The target is a DUF7352 domain-containing protein from Archaea, possibly a single domain of it.

Target sequence: MPQKIWKYPINTQDVNFVLEIPEGAKPLYFEVQRGVPTLWVLVNPKHKFEKRYFRIVGTGDIIEEDNLNYIGTIQLADGDLIFHLFECLRD

Starting antibody Fv, numbered sequentially along each chain: VH: QVQLVESGGGVVQPGGSLRLSCAASGFTFSDYLMHWVRQVPGKGLEWVAIIRGSGSTKYYADSVQGRFTISRDNSKKTLFLRMNSLRAEDTAVYYCAKSIVLSLAFDYWGQGTLVTVSS VL: DIQMTQSPSTLSASVGDRVTITCRASQGIDLFLAWYQQKPGKAPKLLIYKADTLQSGVPSRFSGSGSGTEFTLTITSLQPEDFATYYCQQLHSYWTFGQGTKVEIK

Co-folded model of the target and the binder:
């Protein structure tokens, strides 16, 4: 059962975004790679793609949702701006 | 549709004060970084200040540090710039602008409000 | 401070021309670069972000390239509505703008 790590550059303009990733994929790490916020995901390449839902929150900003699962934190602007990535859990 | 509308510009003497407002609509205001940018008529753009969605974190250009205060009222979807100790070199059109999340570019701008500092 | 230097400062061109504007950063800014268009009496309009990504609603004749310290905005077939001033902006630290490039009708 081979698995791979795929990377997904985060190109969204909105604080809520959708990725299509293999079913059962596991978000591993969220980091800035050469100026690009990027998510690394453990996948089984043979699985069908599904939609997964994500939320970006800045430090100090309000979270009203109660269904978020934390993934990681990045720093932009030499540490002046800090953003946290969550997955929105459904059901 | 995103809309930003500045107001509060005018003529003021050196050492005076003004408060600019920017009314926002068409997006979830509290989720986004907001900025003030100014432009001396006929000249280039200068970034002035940034404020985080909650209002908890603020940064300023060196040229205005200690004299200007950025703030926001998320319930009224309004951004503010309080300008104190105004100088002739603060004469400019002042724009409010919205950032794109993570890429930080300014995707929407107001039409600007003119501030003139002269005796 | 990251300084952004645009060249040329002024450019004369005809409709249909290919126009190239360059922007150089005083230090590396990765892909944290945006391009704006501004017409007289109007606010700037975002054209390109992340150095090469076209903003929604911007015609495909606009394109951006570059990374690190050297960046280019290209208009492949200049149209009458493209005569304007163009600014680059770095978003790595303190959000500095270039001085602008005015594109004028020849």
């Amino acid at each position: 059962m081979p698995q791979k790590i795929w990377k997904y550059p985060i190109n969204t303009q909105d604080v809520n975004f959708v990725l299509e990733i293999p079913e059962g994929a596991k978000p591993l790490y969220f980091e800035v790679q050469r100026g690009v916020p990027t998510l690394w995901v453990l996948v089984n390449p043979k699985h069908k793609f599904e939609k997964r839902y994500f939320r970006i929150v800045g430090t100090g900003d309000i979270i009203e949702e109660d269904n978020l699962n934390y993934i990681g934190t990045i720093q932009l602007a030499d540490g002046d701006l800090i953003f946290h990535l969550f997955e929105c859990l459904r059901d | 549709q995103v809309q930003l509308v500045e107001s509060g510009g005018g003529v003021v003497q050196p050492g005076g004060s003004l408060r600019l407002s920017c009314a926002a609509s068409g997006f979830t205001f509290s989720d986004y970084l907001m900025h003030w940018v100014r432009q001396v008529p006929g000249k280039g753009l200068e970034w002035v200040a940034i404020i985080r969605g909650s209002g908890s974190t603020k940064y300023y250009a060196d040229s205005v540090q200690g004299r200007f205060t950025i703030s926001r009222d998320n319930s009224k979807k309004t951004l503010f710039l309080r300008m104190n100790s105004l100088r002739a070199e603060d004469t400019a059109v002042y724009y409010c602008a919205k950032s794109i999340v993570l890429s930080l570019a300014f995707d929407y701008w107001g039409q600007g409000t003119l501030v003139t500092v002269s005796s | 401070d990251i300084q952004m230097t645009q060249s040329p400062s002024t450019l004369s061109a005809s409709v249909g021309d290919r126009v190239t504007i360059t922007c150089r950063a005083s230090q590396g800014i990765d892909l944290f670069l945006a391009w704006y268009q501004q017409k007289p009496g109007k606010a700037p309009k975002l054209l390109i972000y992340k150095a090469d990504t076209l903003q929604s609603g911007v015609p495909s004749r606009f394109s951006g390239s570059g990374s690190g310290t050297e960046f280019t905005l290209t208009i492949t077939s200049l149209q009458p509505e493209d005569f304007a001033t163009y600014y680059c902006q770095q978003l790595h630290s303190y959000w500095t703008f270039g001085q602008g490039t005015k594109v004028e009708i020849k």

Every structure and every change in binding described here comes from computer prediction, with nothing measured at the bench.

Q: What happens with heavy-chain T57->S + I100->V?

A: Predicted affinity decreases. T57 only grazes target D80, and serine drifts out of contact. In CDR-H3, valine rests on target Q13 just as isoleucine does, but light-chain Y49 loses its hydrogen bond and packing there. Trimming these side chains may loosen their surroundings, though either swap could be responsible.

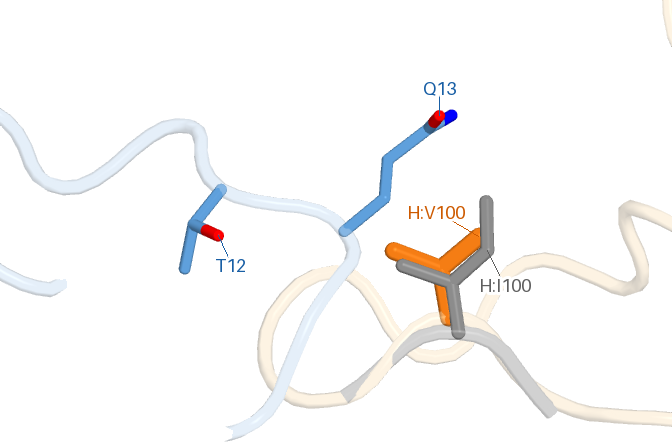
Heavy-chain I100->V beside target T12 and Q13, with the old side chain gray, the new one orange and target residues blue. The close-ups each come from a single predicted structure, whose polar contacts are dashed; the text goes by what most predictions agree on, which may be fewer bonds.

Q: How does heavy-chain S54->R + V101->Q fare?

A: It comes out far behind in the prediction, with no reliable bound structure. In the template, S54 of CDR-H2 hydrogen-bonds to target D61 and the backbone of G60, while V101 nestles against target T12 through V15 and I56. Both sites plausibly suit compact side chains better than long polar ones.

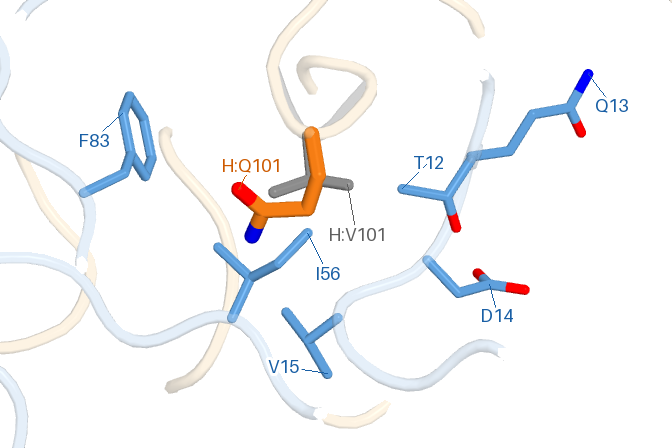
Heavy-chain V101->Q with target T12 through V15, I56 and F83.

Q: What about heavy-chain S54->N + light-chain W95->L?

A: The modelled interaction gets weaker. Asparagine keeps the bond to target G60 but lets go of D61. Leucine in CDR-L3 fails to reach target A77 and L81, which tryptophan covers, and heavy-chain L104 slips off target L76 and F83. A new bond from heavy-chain Y59 to target D80 apparently cannot compensate.

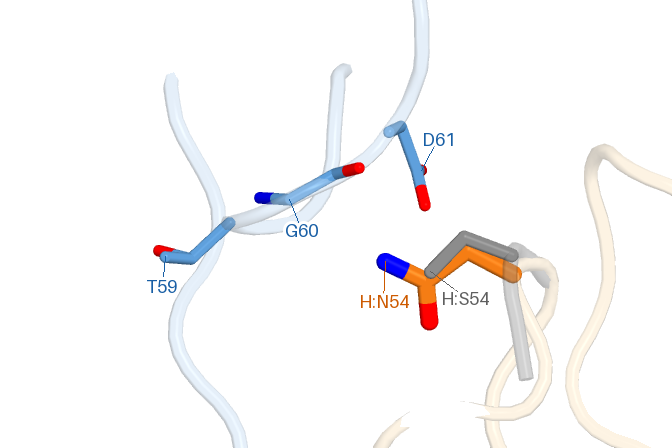
Heavy-chain S54->N beside target T59, G60 and D61.

Q: What does light-chain D30->E + H92->Y do?

A: Predicted affinity is essentially unchanged. Glutamate in CDR-L1 trades packing on target R34 for a hydrogen bond to the backbone of G35. Tyrosine in CDR-L3 settles against target D78 and bonds to it backbone to backbone, where histidine only brushes it. Added contacts evidently need not help, and the template stays.

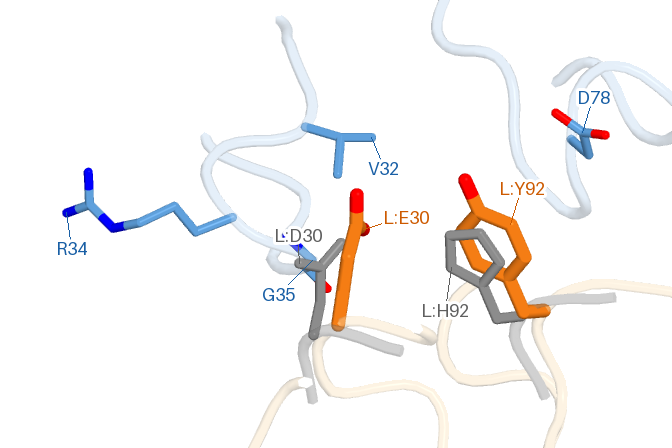
Light-chain D30->E + H92->Y with target R34, G35 and D78.

Q: Where does heavy-chain L104->K + light-chain W95->Y lead?

A: The pair is predicted to diminish binding sharply, and no trustworthy complex emerges. In the template, L104 lies on target L76, L81 and F83, with W95 alongside on A77 and L81. Burying a lysine charge on these hydrophobic strands is probably costly, although the tyrosine may contribute.

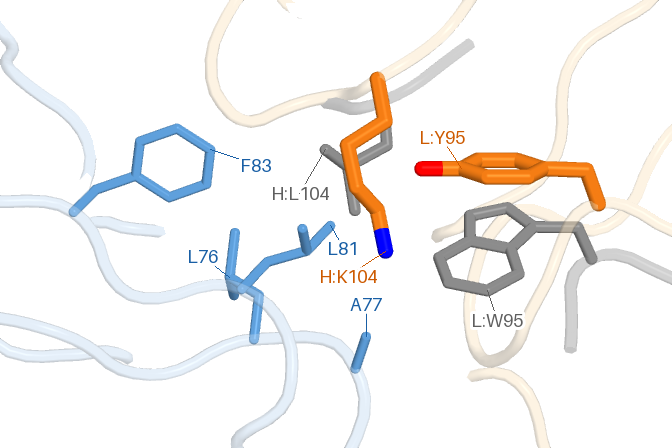
Heavy-chain L104->K + light-chain W95->Y with target L76, A77, L81 and F83.

Q: And heavy-chain G53->Y + light-chain H92->K?

A: The mutant draws level with the template in the prediction and is set aside. Tyrosine reaches target G58, D61 and F83, where glycine offers almost nothing, and lysine stays as marginal as histidine. However, heavy-chain Y32 leaves target V15 and S54 loses its backbone bond to target D61, so gains and losses may cancel.

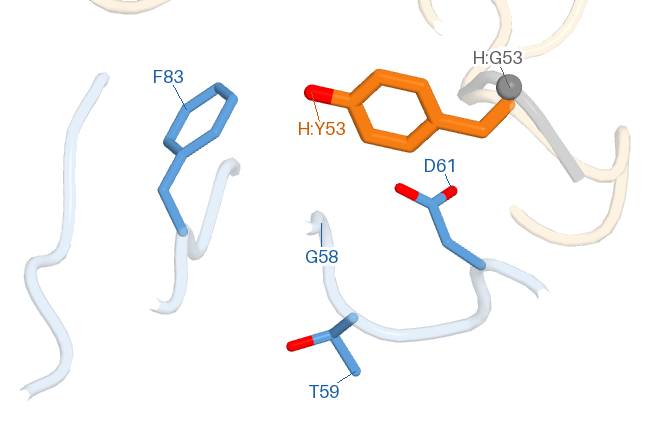
Heavy-chain G53->Y with target G58, D61 and F83.

Q: What comes of heavy-chain V101->P + light-chain K50->R?

A: Predicted affinity increases, and this mutant becomes the template. Proline keeps valine's contacts with target Q13, D14 and V15 but releases T12 and I56. In CDR-L2, arginine replaces lysine's hydrogen bond to target N11 with one to the backbone of I10, and lies against N11 and V36. Light-chain Y49 now bonds to target N11. Proline may stiffen CDR-H3 while arginine grips more surface, but their shares cannot be separated.

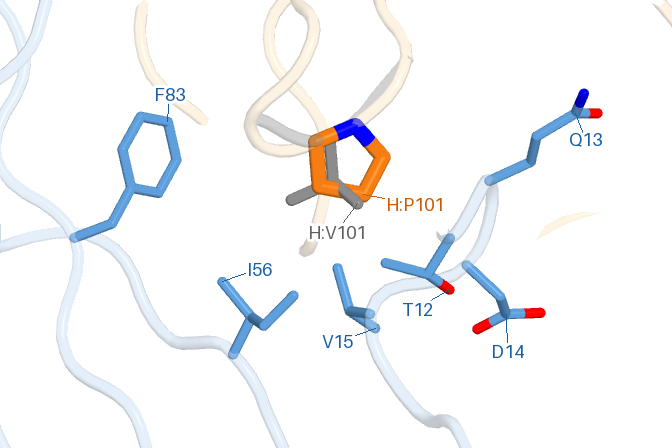
Heavy-chain V101->P with target T12 through V15 and I56.

Q: How does the interface respond to light-chain F32->L + Y49->S?

A: Predicted binding hardly moves, so the template stands. F32 in CDR-L1 sits on target G35 and L76, whereas leucine only skims G35. Serine gives up the hydrogen bonds that framework residue Y49 makes to target N11 and Q13. Both aromatics seem more dispensable than their contacts suggest.

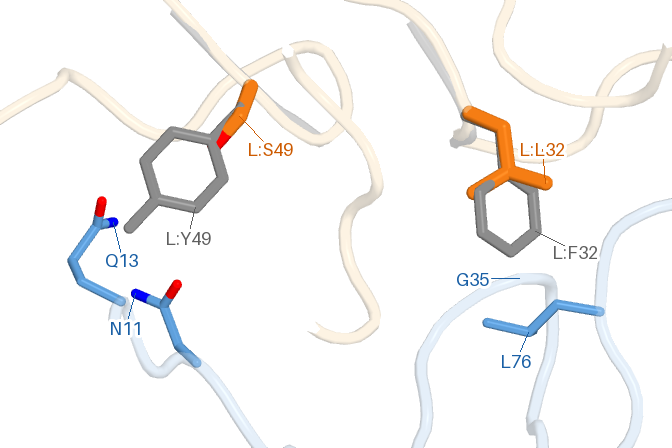
Light-chain F32->L + Y49->S with target N11, Q13, G35 and L76.

Q: What follows from heavy-chain L102->K + light-chain F32->M?

A: The modelled interaction gets much weaker, and the antibody cannot be placed with confidence. In the template, L102 of CDR-H3 fits among target I10, P37, I56 and F83, a greasy pocket with nothing to balance a charge. Since position 32 has already tolerated leucine, the lysine is the likelier cause.

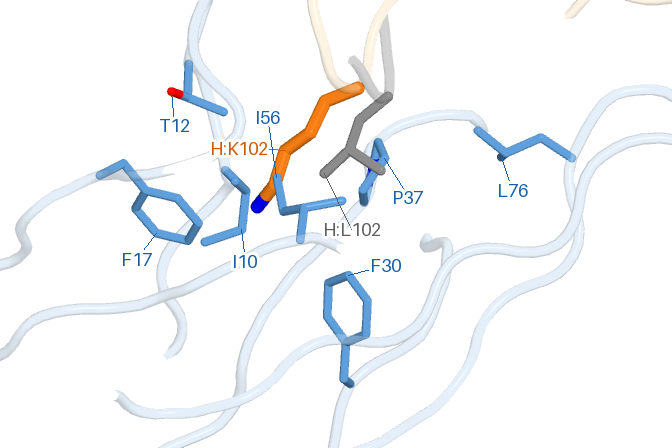
Heavy-chain L102->K, laid onto the template's pose, with target I10, P37 and I56.

Q: How about heavy-chain Y59->H + L102->Y?

A: Predicted affinity falls steeply. Tyrosine keeps leucine's pocket partners and also reaches target F30 and I74, but it may crowd the site or bury its hydroxyl without a partner. Meanwhile, histidine in CDR-H2 loses the packing and hydrogen bond that Y59 makes with target D80. Either could outweigh the extra contact.

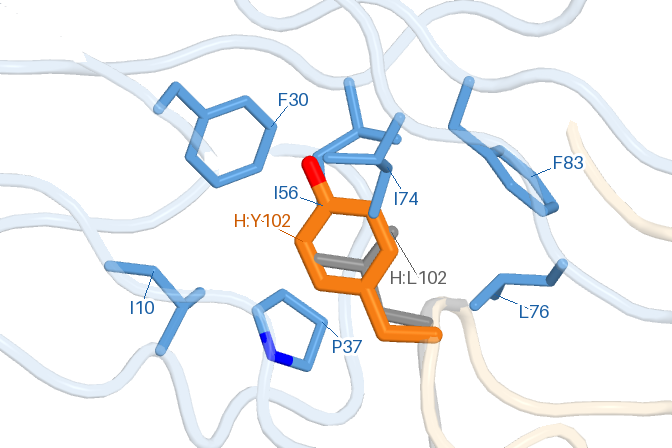
Heavy-chain L102->Y among target I10, F30, P37, I56, I74 and F83.

Q: What is the effect of heavy-chain L102->W + light-chain D30->Q?

A: This mutant comes out far behind in the prediction, without a dependable binding position. D30 merely leans on target G35 and has tolerated glutamate, so suspicion falls on the tryptophan. It is hydrophobic, but probably too large for the space leucine fills.

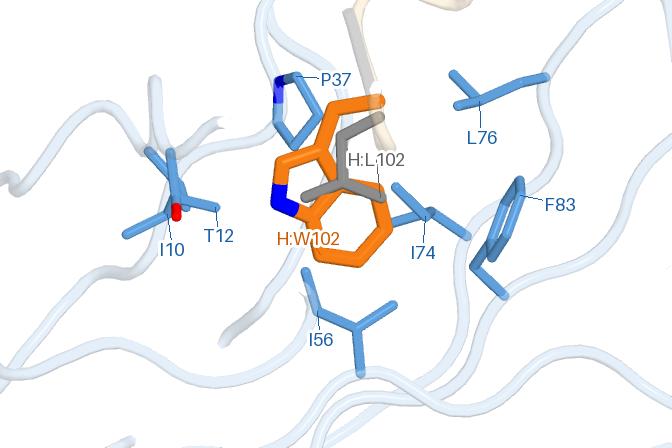
Heavy-chain L102->W with target I10, P37, I56 and F83.

Q: What happens with heavy-chain L102->R + light-chain L31->G?

A: Predicted affinity decreases greatly, and the antibody docks in a different way. R102 is out of the pocket, making a backbone hydrogen bond with target D66 instead. Glycine loses L31's faint touch on target R34 through V36. Taken together, the mutants at 102 suggest that the pocket accepts neither charge nor bulk.

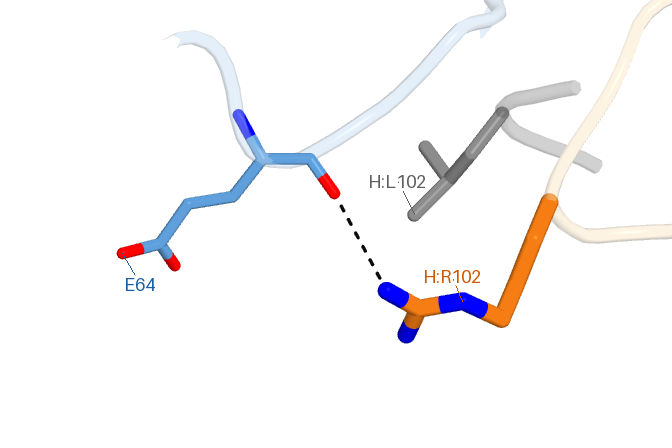
Heavy-chain L102->R near target E64, with the old binder laid onto the new pose.

Q: How does heavy-chain R52->S + light-chain Y94->R compare?

A: The modelled interaction gets stronger, and both swaps are carried forward. R52 in CDR-H2 bonds to the backbone of target T59 and lies against D61, while serine only skims D61. In CDR-L3, Y94 grazes target D80, and arginine finds no consistent partner in this model. The contacts do not explain the gain, though a positive charge near D80 may help.

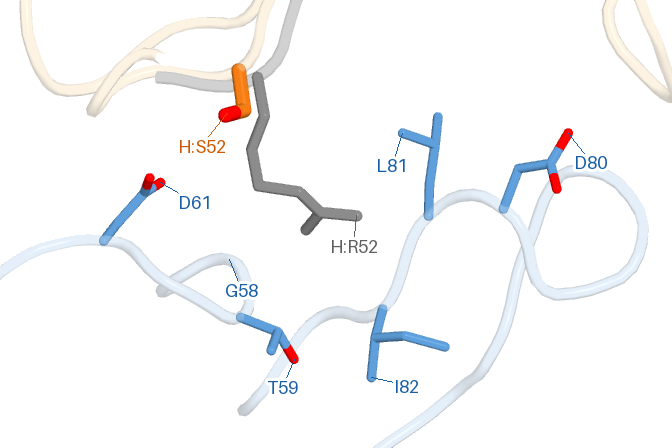
Heavy-chain R52->S with target G58, T59 and D61.

Q: What about heavy-chain T57->V + light-chain W95->F?

A: The prediction is about even, and the template is kept. Valine, like threonine, is at the fringe near target D80. Phenylalanine holds target A77 but loses L81, and heavy-chain Y59 drops its bond to the backbone of target D80. A smaller ring seems adequate at 95 in this pairing.

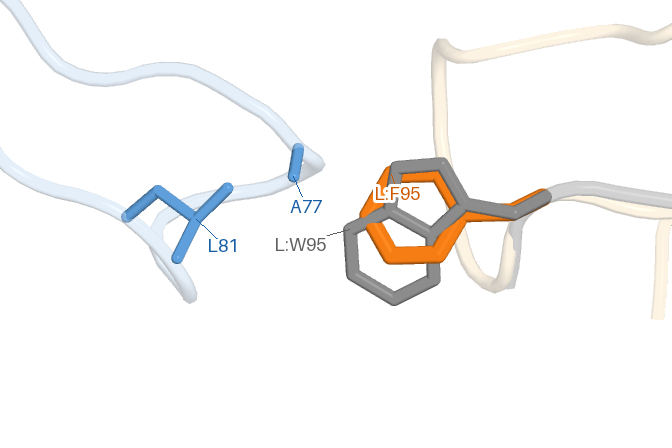
Light-chain W95->F beside target A77 and L81.

Q: What does heavy-chain I100->L + L104->R do?

A: It is predicted to diminish binding greatly. Leucine at 100 keeps the contact with target Q13, but arginine at 104 retains only target L76, losing L81 and F83. Light-chain Y49 also loses its bond to target Q13, and W95 leaves target A77. As with lysine, a charge on this hydrophobic patch is the probable problem.

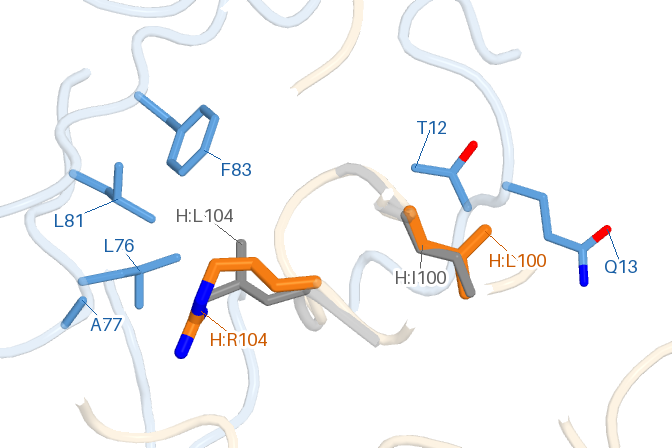
Heavy-chain I100->L + L104->R with target Q13, L76, L81 and F83.

Q: And heavy-chain T57->Q + light-chain Y49->V?

A: Predicted affinity holds steady, leaving the template in place. Glutamine brushes target T59 and D80 just as threonine does. Valine forfeits Y49's hydrogen bonds to target N11 and Q13, again at no visible cost, perhaps because water can satisfy these polar groups equally well.

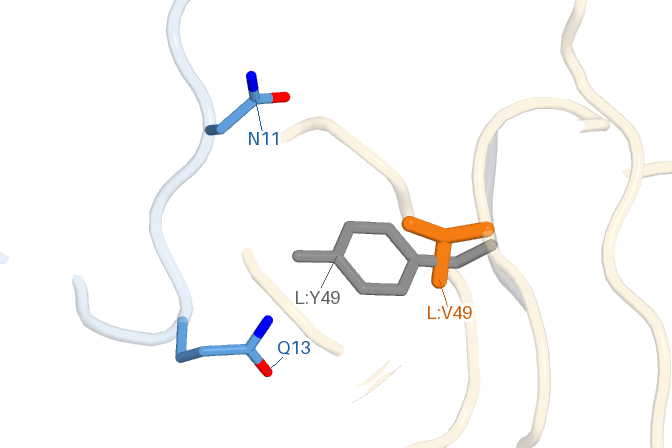
Light-chain Y49->V beside target N11 and Q13.

Q: Where does heavy-chain S99->Q + D107->N lead?

A: The pair is predicted to boost binding and joins the template. Both swaps lie in CDR-H3. Asparagine hydrogen-bonds to target Q13, which aspartate scarcely reaches, and glutamine edges up to target L81 and F83, where serine has no stable contact. Heavy-chain L33 gains target F83 and L102 gains L76, while L104 loses L81 and contacts with target D14 loosen. The new bond and the rearranged packing could each contribute.

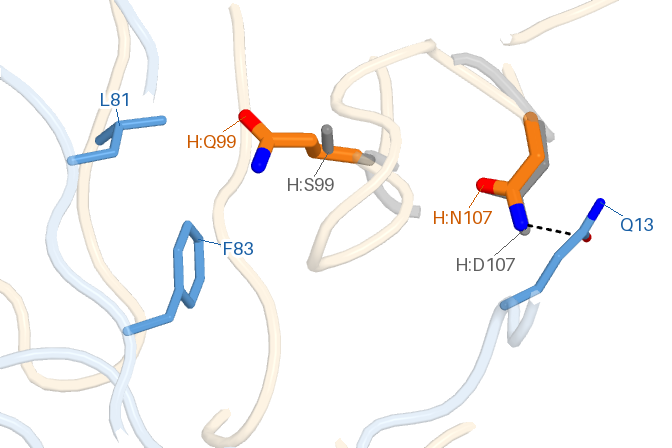
Heavy-chain S99->Q + D107->N with target Q13, L81 and F83.

Q: What comes of heavy-chain S54->K + light-chain Y49->H?

A: The modelled interaction gets weaker. Lysine lies against target D61, but despite the opposite charges it makes none of serine's hydrogen bonds to G60 and D61. Histidine only brushes target N11 and Q13. Since Y49 has been replaced before without penalty, losing the serine is the likelier cause.

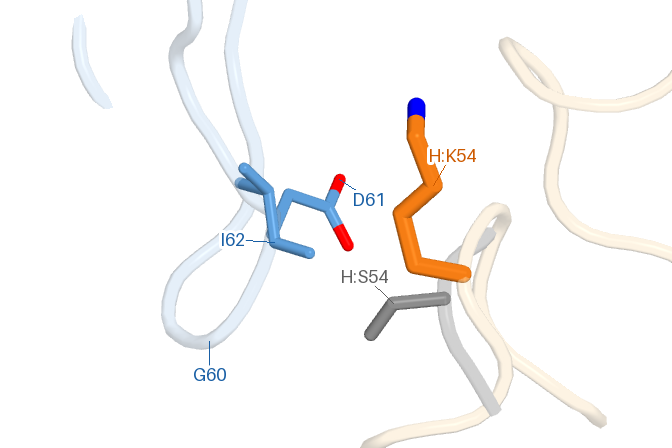
Heavy-chain S54->K beside target G60, D61 and I62.

The best design carries heavy-chain R52->S + S99->Q + V101->P + D107->N and light-chain K50->R + Y94->R. It comes out far ahead of the start in the prediction, with a confidently modelled interface in which light-chain R94 now forms a salt bridge with target D80.

Final sequence: VH: QVQLVESGGGVVQPGGSLRLSCAASGFTFSDYLMHWVRQVPGKGLEWVAIISGSGSTKYYADSVQGRFTISRDNSKKTLFLRMNSLRAEDTAVYYCAKQIPLSLAFNYWGQGTLVTVSS VL: DIQMTQSPSTLSASVGDRVTITCRASQGIDLFLAWYQQKPGKAPKLLIYRADTLQSGVPSRFSGSGSGTEFTLTITSLQPEDFATYYCQQLHSRWTFGQGTKVEIK

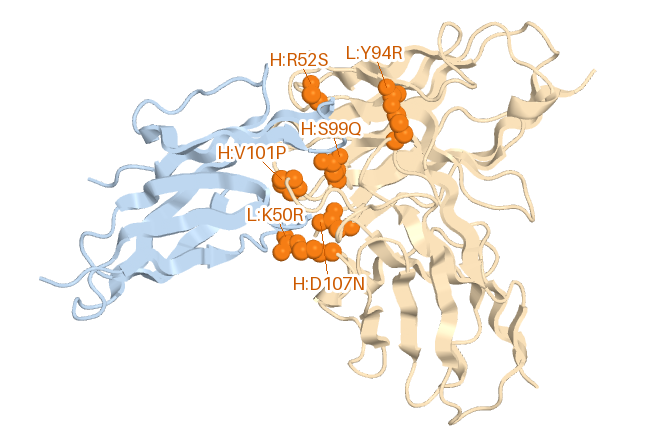
The whole final complex, with the target pale blue, the binder pale orange and side chains that differ from the start as orange spheres.

So what does this target want? The predictions favor medium-sized hydrophobic side chains at the center: heavy-chain L102 in the pocket of target I10, P37, I56 and F83, and L104 beside target L76. Heavy-chain L33 and I50 and an aromatic at light-chain 95 cover the neighboring surface around target L81 and A77.

Around that core, they favor a small hydrogen-bonding serine at heavy-chain 54 for target G60 and D61, and a compact residue at 101 against target Q13 and V15. The favored polar contacts include light-chain R50 with the backbone of target I10, heavy-chain N107 with target Q13, and light-chain R94 with target D80, although each arrived with a partner swap. Light-chain 30, 32, 49 and 92 appear more forgiving.

The predictions argue against positive charge at heavy-chain 102 or 104, large rings at 102 and longer side chains at 54, even when a swap adds contacts or brings opposite charges together.